The target is a DUF3598 domain-containing protein from Gammaproteobacteria, and this sequence may be a single domain of it: MSLKETMPIISSSDGVWEGWYRHYDADGDKIDEHTSRLLCRFLDEHNYHQTNQYFWPDGTVEIKDFPTRIENNKLVFFTHIDGWAAEVPLDTYNRTVMLNWTRHNEPDLYLYEMIQHSDCRKFRSRVWQWFRGGRLWKRTLIDEHFVSPDWAKYEENPQPPKL

The starting design is an 83-residue minibinder: SRPGDTEEELAIRQEAERLGRKLEFALTRFKRKAKNGRFTDDENAYADRAQKFLDEVQAKEKPTQDDVDTARAFVNQVKKFLN

Computed backbone of the complex, before any changes:
Amino acid sequence: MSLKETMPIISSSDGVWEGWYRHYDADGDKIDEHTSRLLCRFLDEHNYHQTNQYFWPDGTVEIKDFPTRIENNKLVFFTHIDGWAAEVPLDTYNRTVMLNWTRHNEPDLYLYEMIQHSDCRKFRSRVWQWFRGGRLWKRTLIDEHFVSPDWAKYEENPQPPKL
Amino acid sequence: SRPGDTEEELAIRQEAERLGRKLEFALTRFKRKAKNGRFTDDENAYADRAQKFLDEVQAKEKPTQDDVDTARAFVNQVKKFLN
């Protein structure tokens, strides 16, 4: 079966997404925010690579790379983080992806993420809940919209998105 | 609560931990901006002292009210630098 048949939600992420990351502490106070562009790249039937471009208000640009293997209907992290992402049938609309990971260099830091797509698949919200030593440490609320199926155009010289 | 903590000791510990997390996040933001040369030598030295204090208070088994007061002062001042 194709990836579109086995992972219809995850495969619908293929392309470029832009939006906002907003960070809050455990008390719900806002910490910081930045804009983002994500390159969600399905390289072949077994390999997915996500690149996150973060554009801070002070002009700083951060680029994070998350290669995965596609195994057993999951995206499996295998480099600097350990964990996986999978589709979860929470309702009849097939819109939810859940994921978790830990970092090799910070093993007490643990993350849950829930991703929910809009019915049209052009908008999504993502929630990161960060835990350190088993306690809630911060939350990241992310709102994104689909920009383009052509992630190759966005790989070089990233510029802040126009939101 | 932890075994052996009085109610007052628990409240102090919880507040020190809360302010410590706020200080950690403020210092992370400060350091990001500092890479661009946004702060004076005095401001950078202050932030270094705040980081040292944060590391020490997070290692304490029994933080004091003085630790809470010091953490609050660091949080407030580092946030002022960020404005």
């Amino acid at each position: 079966m194709s990836l579109k048949e086995t992972m219809p939600i995850i495969s619908s992420s293929d392309g470029v997404w832009e939006g906002w990351y907003r960070h809050y502490d455990a008390d719900g106070d806002k910490i910081d925010e930045h804009t983002s562009r994500l390159l969600c790249r399905f390289l072949d039937e077994h390999n997915y690579h996500q690149t996150n471009q973060y554009f801070w208000p002070d002009g700083t640009v951060e680029i994070k790379d998350f290669p995965t293997r596609i195994e057993n209907n999951k995206l499996v992290f295998f480099t600097h983080i350990d964990g996986w992402a999978a589709e979860v049938p929470l309702d009849t609309y097939n819109r939810t992806v859940m994921l978790n990971w830990t970092r090799h260099n910070e093993p007490d830091l643990y993350l849950y993420e829930m991703i929910q797509h809009s019915d049209c698949r052009k908008f999504r919200s993502r929630v990161w809940q960060w835990f350190r030593g088993g306690r809630l440490w911060k939350r990241t609320l992310i709102d994104e919209h689909f920009v383009s199926p052509d992630w190759a155009k966005y790989e070089e010289n990233p510029q802040p998105p126009k939101l | 609560s932890r075994p052996g903590d009085t109610e007052e000791e628990l409240a102090i510990r919880q507040e020190a931990e809360r302010l410590g997390r706020k200080l950690e996040f403020a210092l992370t933001r400060f350091k990001r901006k500092a890479k661009n040369g946004r702060f004076t030598d005095d401001e950078n030295a202050y932030a270094d002292r705040a980081q040292k204090f944060l590391d020490e208070v997070q290692a304490k088994e029994k933080p004091t009210q003085d630790d809470v007061d010091t953490a609050r002062a660091f949080v407030n001042q580092v946030k002022k630098f960020l404005n």

The site spans strands and loops of the target. One loop carries an acidic cluster, Asp25, Asp27 and Asp29, followed by Ile31 and Asp32 on a strand. Trp56, Asp58, Gly59 and Thr60 form another patch, while Arg132, Arg135, Trp137 and Lys138 supply positive charge and an aromatic surface. The binder lays its first helix across this site.

All structures and outcomes here are computed, and statements about binding describe predicted interface quality, untested by experiment. Each candidate is made from the best design so far, called the parent, and compared with it.

Candidate 1 is p.Asn36Phe, at a first-helix position that only grazes the target's Asp58 and Thr60. It ranks about level with the parent and is not kept. The phenylalanine brushes the same residues just as lightly, so its extra surface apparently goes unused.

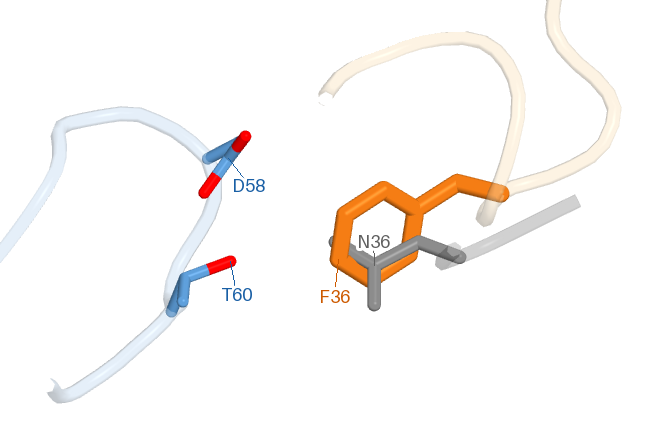
The p.Asn36Phe change, with the old side chain in gray, the new one in orange, and the target's Asp58 and Thr60 in blue. These views use one predicted model apiece and draw its polar contacts as dashes; only those that persist from model to model count as bonds in the text.

Candidate 2, p.Arg32Phe, replaces an arginine that forms a salt bridge with the target's Asp32 and rests against Trp56. It scores below the parent. No reliable bound arrangement emerges. A ring could in principle pack against tryptophan, but it cannot pair with aspartate, which probably accounts for the loss.

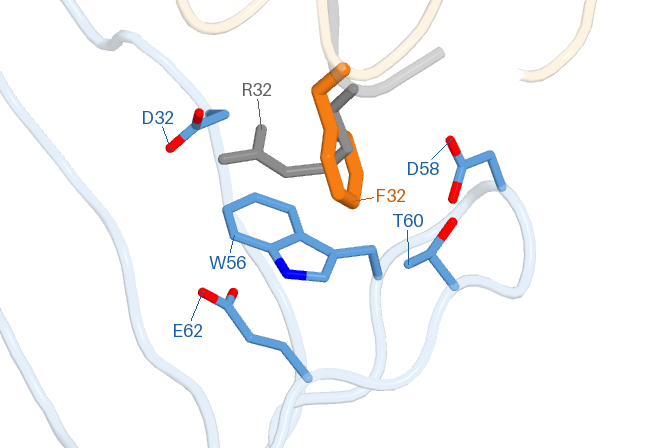
The p.Arg32Phe change, with the target's Asp32, Trp56, Asp58, Thr60 and Glu62.

Candidate 3 makes p.Arg29Met one helical turn away, where the arginine lies against the target's Asp32. This design ranks worse, and its placement on the target is uncertain. Methionine keeps a long, flexible chain, so the missing positive charge beside an acidic residue may be what matters.

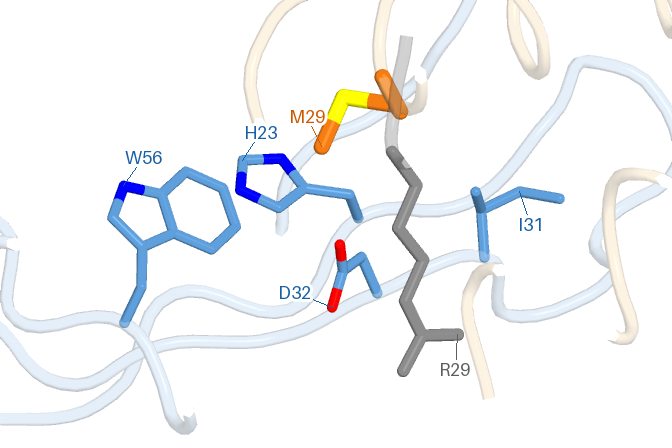
The p.Arg29Met change, with the target's His23, Ile31, Asp32 and Trp56.

Candidate 4, p.Lys33Glu, reverses the charge of a lysine that leans on the target's Asp58. It is predicted to bind more tightly and becomes the parent. Glu33 still leans on Asp58, now bringing like charges close together. That would normally be unfavorable, and the contacts do not explain the gain.

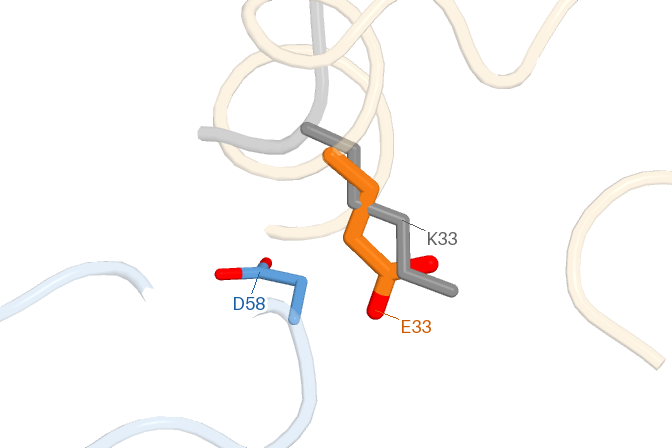
The p.Lys33Glu change beside the target's Asp58.

Candidate 5 is p.Asn36His. In the current parent, the asparagine makes a hydrogen bond to the backbone of the target's Asp58. The candidate ranks better, and the change is carried forward. His36 keeps that bond, packs against Asp58 and adds a hydrogen bond to the target's Thr60, while the binder's Arg32 also settles against Asp58. Histidine probably suits this polar patch because its ring can both pack and form hydrogen bonds. Phenylalanine, though tried in an earlier parent, offered only the packing surface.

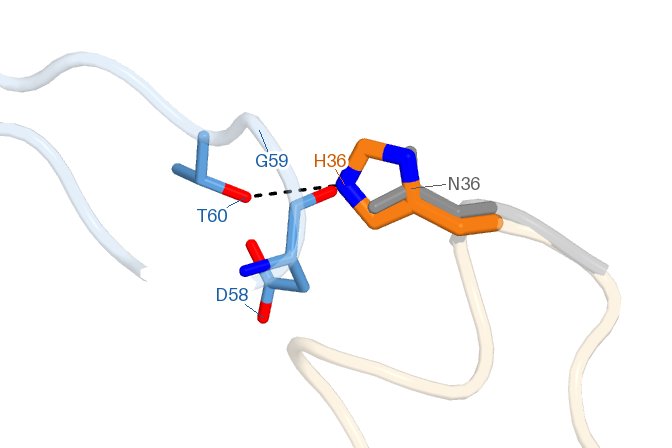
The p.Asn36His change, with the target's Asp58, Gly59 and Thr60.

Candidate 6, p.Lys22Asn, alters the mid-helix lysine that forms salt bridges with the target's Asp25, Asp27 and Asp29. It scores far below the parent. The binder cannot be placed with confidence, plausibly because a short, neutral amide cannot offset the concentrated negative charge of the loop.

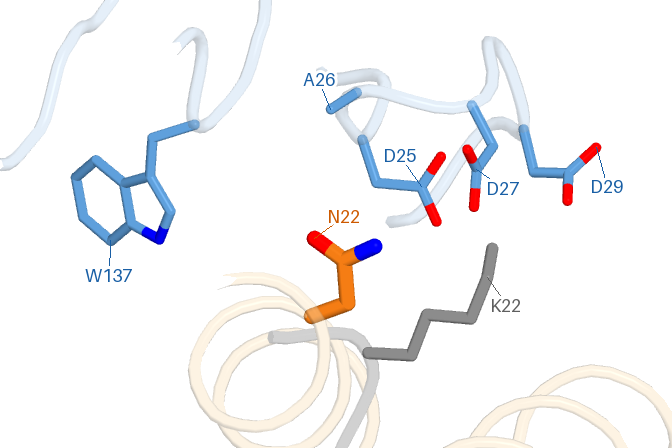
The p.Lys22Asn change, with the target's Asp25, Ala26, Asp27, Asp29 and Trp137.

Candidate 7 is p.Phe25Met, where the binder's ring nestles among the target's Asp25, Ile31, Trp137 and Lys138. Predicted binding is far weaker. Methionine touches the same residues, and the binder's Lys22 and Arg29 even gain contacts, but its Arg32 no longer packs against the target's Asp58 and Thr60. A flat, rigid ring probably fills this spot better than a flexible chain. Having the same neighbors does not guarantee the same fit.

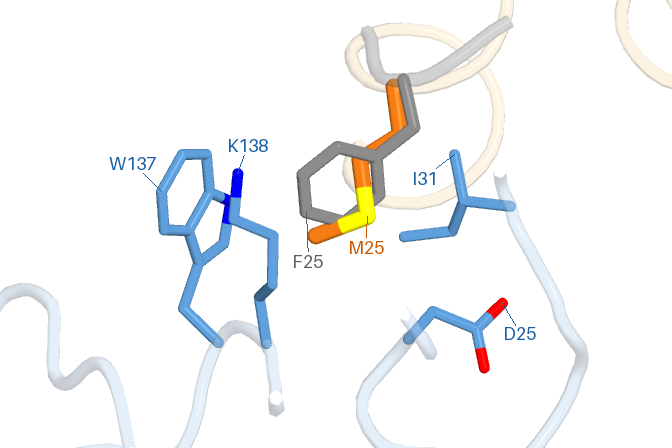
The p.Phe25Met change, with the target's Asp25, Ile31, Trp137 and Lys138.

Candidate 8, p.Lys22Tyr, puts an aromatic residue in place of the lysine paired with the target's acidic loop. It ranks far worse, with no dependable model of the complex. Tyrosine offers length and a hydroxyl group, but these seem unable to stand in for a positive charge.

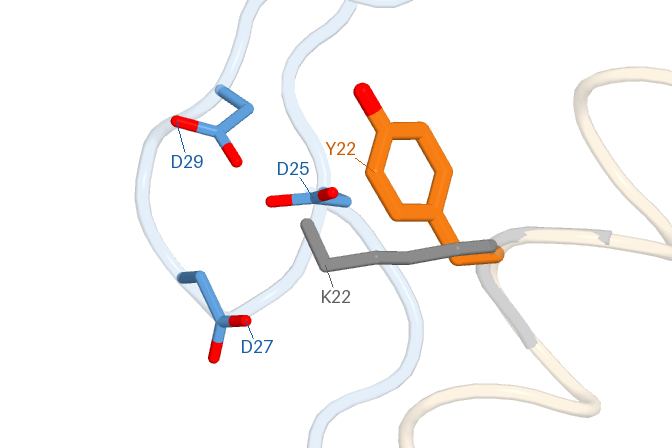
The p.Lys22Tyr variant laid onto the parent's pose, with the target's Asp25, Asp27 and Asp29.

Candidate 9 is p.Arg21Asp. The binder's arginine rests on the target's Trp137 and sits close to the like-charged Arg135. By the score this candidate is superior, and it becomes the parent. Asp21 retains the tryptophan contact and forms a salt bridge with Arg135, against which the binder's Glu17 now packs. The likely reason is that a repulsion has become an attraction. Adjacent binder positions 21 and 22 thus favor opposite charges, since they face different parts of the target.

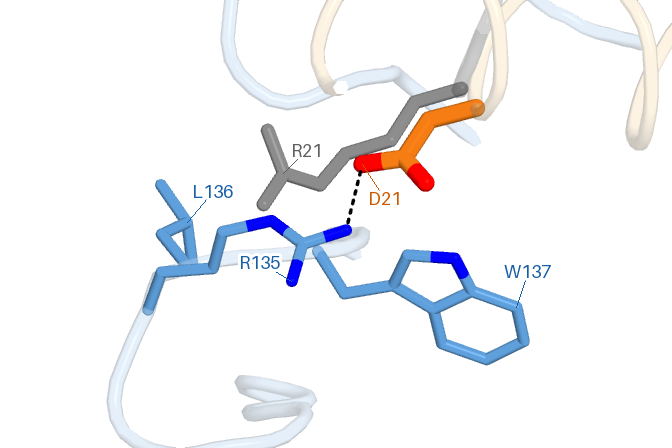
The p.Arg21Asp change, with the target's Arg135, Leu136 and Trp137.

Candidate 10, p.Tyr46Phe, removes a hydroxyl from a second-helix residue that has no consistent contact with the target. The ranking is essentially unchanged, and the parent stays. Phe46 does not engage the target either, which fits the neutral result.

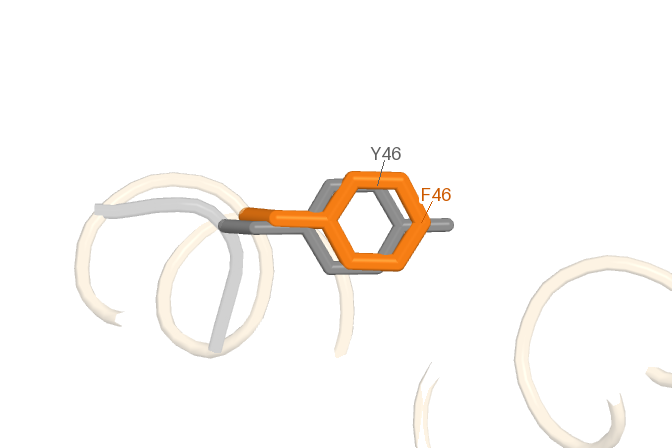
The p.Tyr46Phe change, with no target residue near enough to be drawn.

Candidate 11, p.Lys22Phe, again replaces the lysine that bridges to the target's Asp25, Asp27 and Asp29. It is predicted to bind far more weakly, and its bound position is unresolved. A nonpolar ring would be expected to screen these carboxylates from water while giving them no partner in return.

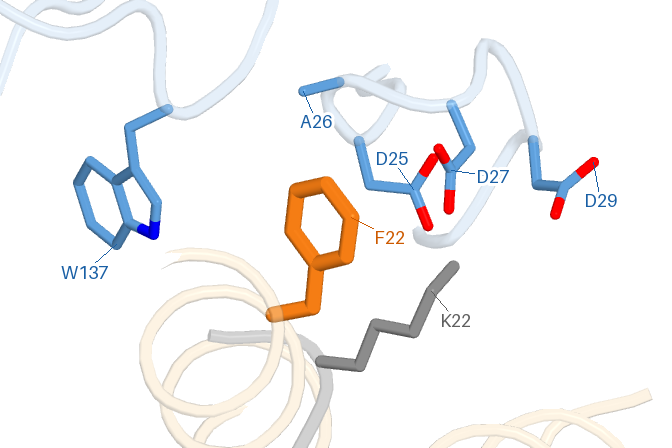
The p.Lys22Phe change, with the target's Asp25, Ala26, Asp27, Asp29 and Trp137.

Candidate 12 is p.Arg32Trp. In this parent, the arginine forms salt bridges with the target's Asp32 and Asp58 and packs against Trp56, Asp58 and Thr60. The candidate is far inferior by the score. Tryptophan only skims Asp58 and Thr60. The binder's Glu33 also loses its contact with Asp58, and His36 loses its hydrogen bond to that residue's backbone. The arginine therefore appears to hold this whole stretch of helix against the target.

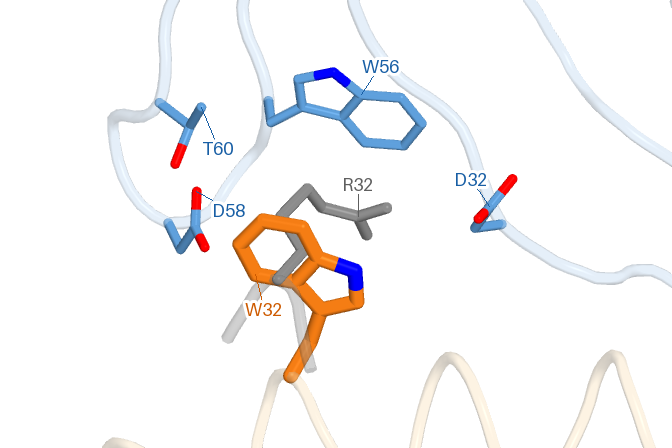
The p.Arg32Trp change, with the target's Asp32, Trp56, Asp58 and Thr60.

Candidate 13, p.Lys22Gln, exchanges the lysine at the target's aspartate cluster for a fairly long polar residue. It ranks far worse, and no trustworthy arrangement is found. Both amides and both aromatics tried here fare badly, which points to their shared lack of positive charge.

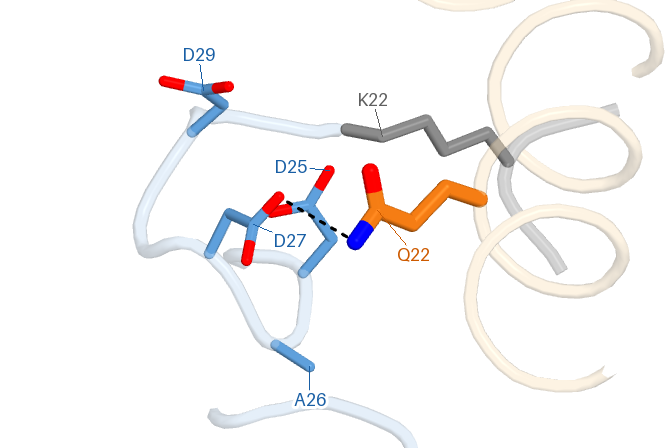
The p.Lys22Gln change, with the target's Asp25, Ala26, Asp27 and Asp29.

Candidate 14 makes p.Arg32Val, at the arginine spanning the target's Asp32, Trp56, Asp58 and Thr60. It scores far below the parent. Valine scarcely reaches Asp58, and the binder's Glu33 and His36 lose the same contacts as with tryptophan. Since small and large replacements both suffer, the position probably needs charge and reach together.

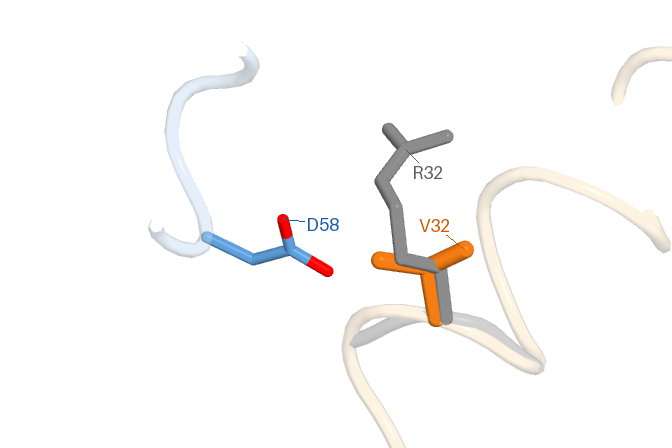
The p.Arg32Val change, with the parent binder laid onto the new pose beside the target's Asp58.

Candidate 15, p.Phe25Gln, places a polar side chain where the ring meets the target's Asp25, Ile31, Trp137 and Lys138. Much weaker binding is predicted. Glutamine still touches Ile31 and Trp137 and forms a hydrogen bond to the Trp137 backbone, but no longer packs against Asp25 or Lys138. The binder's Arg29 and Lys79 gain contacts elsewhere. As with methionine, such additions apparently cannot repay the loss of the broad aromatic surface.

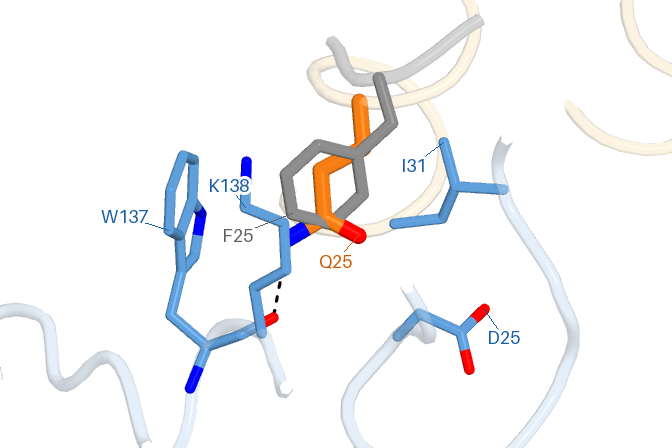
The p.Phe25Gln change, with the target's Asp25, Ile31, Trp137 and Lys138.

Candidate 16 is p.Arg29Gln, at an arginine that now makes only glancing contact with the target's Ile31 and Asp32. It ranks far worse. Gln29 merely brushes Ile31, and the binder's Arg32 loses its salt bridge to the target's Asp58 and its packing on Thr60. The direct contacts of Arg29 do not explain so large a drop. Taken with the methionine result, it suggests that the positive charge helps position the helix over an acidic surface.

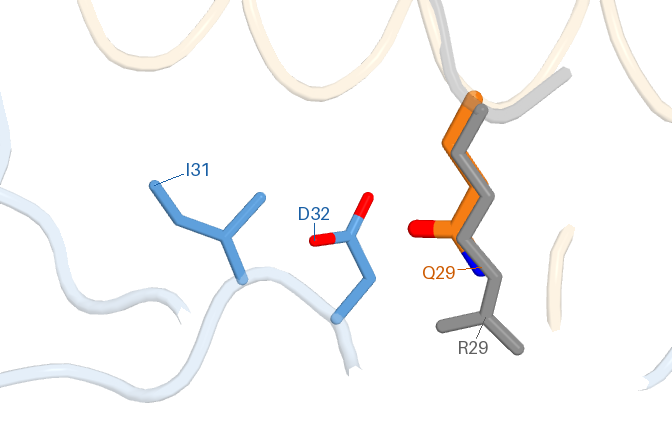
The p.Arg29Gln change, with the target's Ile31 and Asp32.

Candidate 17, p.Glu17Trp, replaces a first-helix glutamate lying against the target's Arg135. It scores about the same as the parent and is not adopted. Tryptophan lies against the same arginine, so this position at the edge of the interface seems to tolerate quite different chemistry.

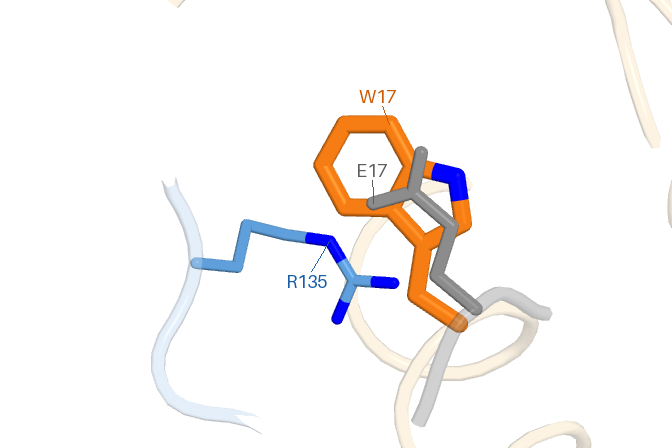
The p.Glu17Trp change beside the target's Arg135.

The best design overall is candidate 9, which carries p.Arg21Asp+p.Lys33Glu+p.Asn36His. It ranks far better than the starting design, and its interface is predicted with confidence. Its sequence is: SRPGDTEEELAIRQEAERLGDKLEFALTRFKREAKHGRFTDDENAYADRAQKFLDEVQAKEKPTQDDVDTARAFVNQVKKFLN

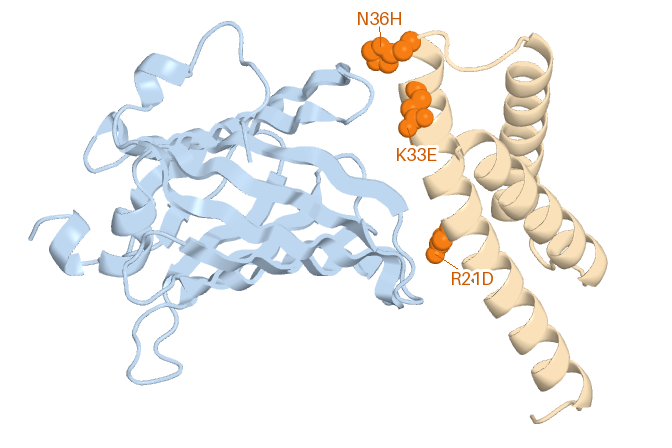
The whole final complex, with the target in pale blue, the binder in pale orange and the side chains that differ from the start as orange spheres.

Against this target, the predictions favor a helix anchored by Lys22, Phe25 and Arg32. On the binder, position 22 calls for a positive charge facing the target's acidic loop, position 25 for an aromatic ring against the target's Ile31 and Trp137, and position 32 for a long, positive side chain reaching the target's Asp32 and Asp58. The binder's Arg29 is also worth keeping despite its light contacts.

Around these anchors, the predictions favor acidic residues opposite the target's basic patch: Asp21 pairs with the target's Arg135, and Glu24, which was never varied, with its Arg132. Histidine suits binder position 36, where it can both pack and form hydrogen bonds, and glutamate is preferred to lysine at 33 for reasons that remain unclear. Positions 17 and 46 tolerate the changes tried. The things to avoid are neutral replacements at 22, 29 and 32, a flexible or polar chain at 25, and a positive charge at 21.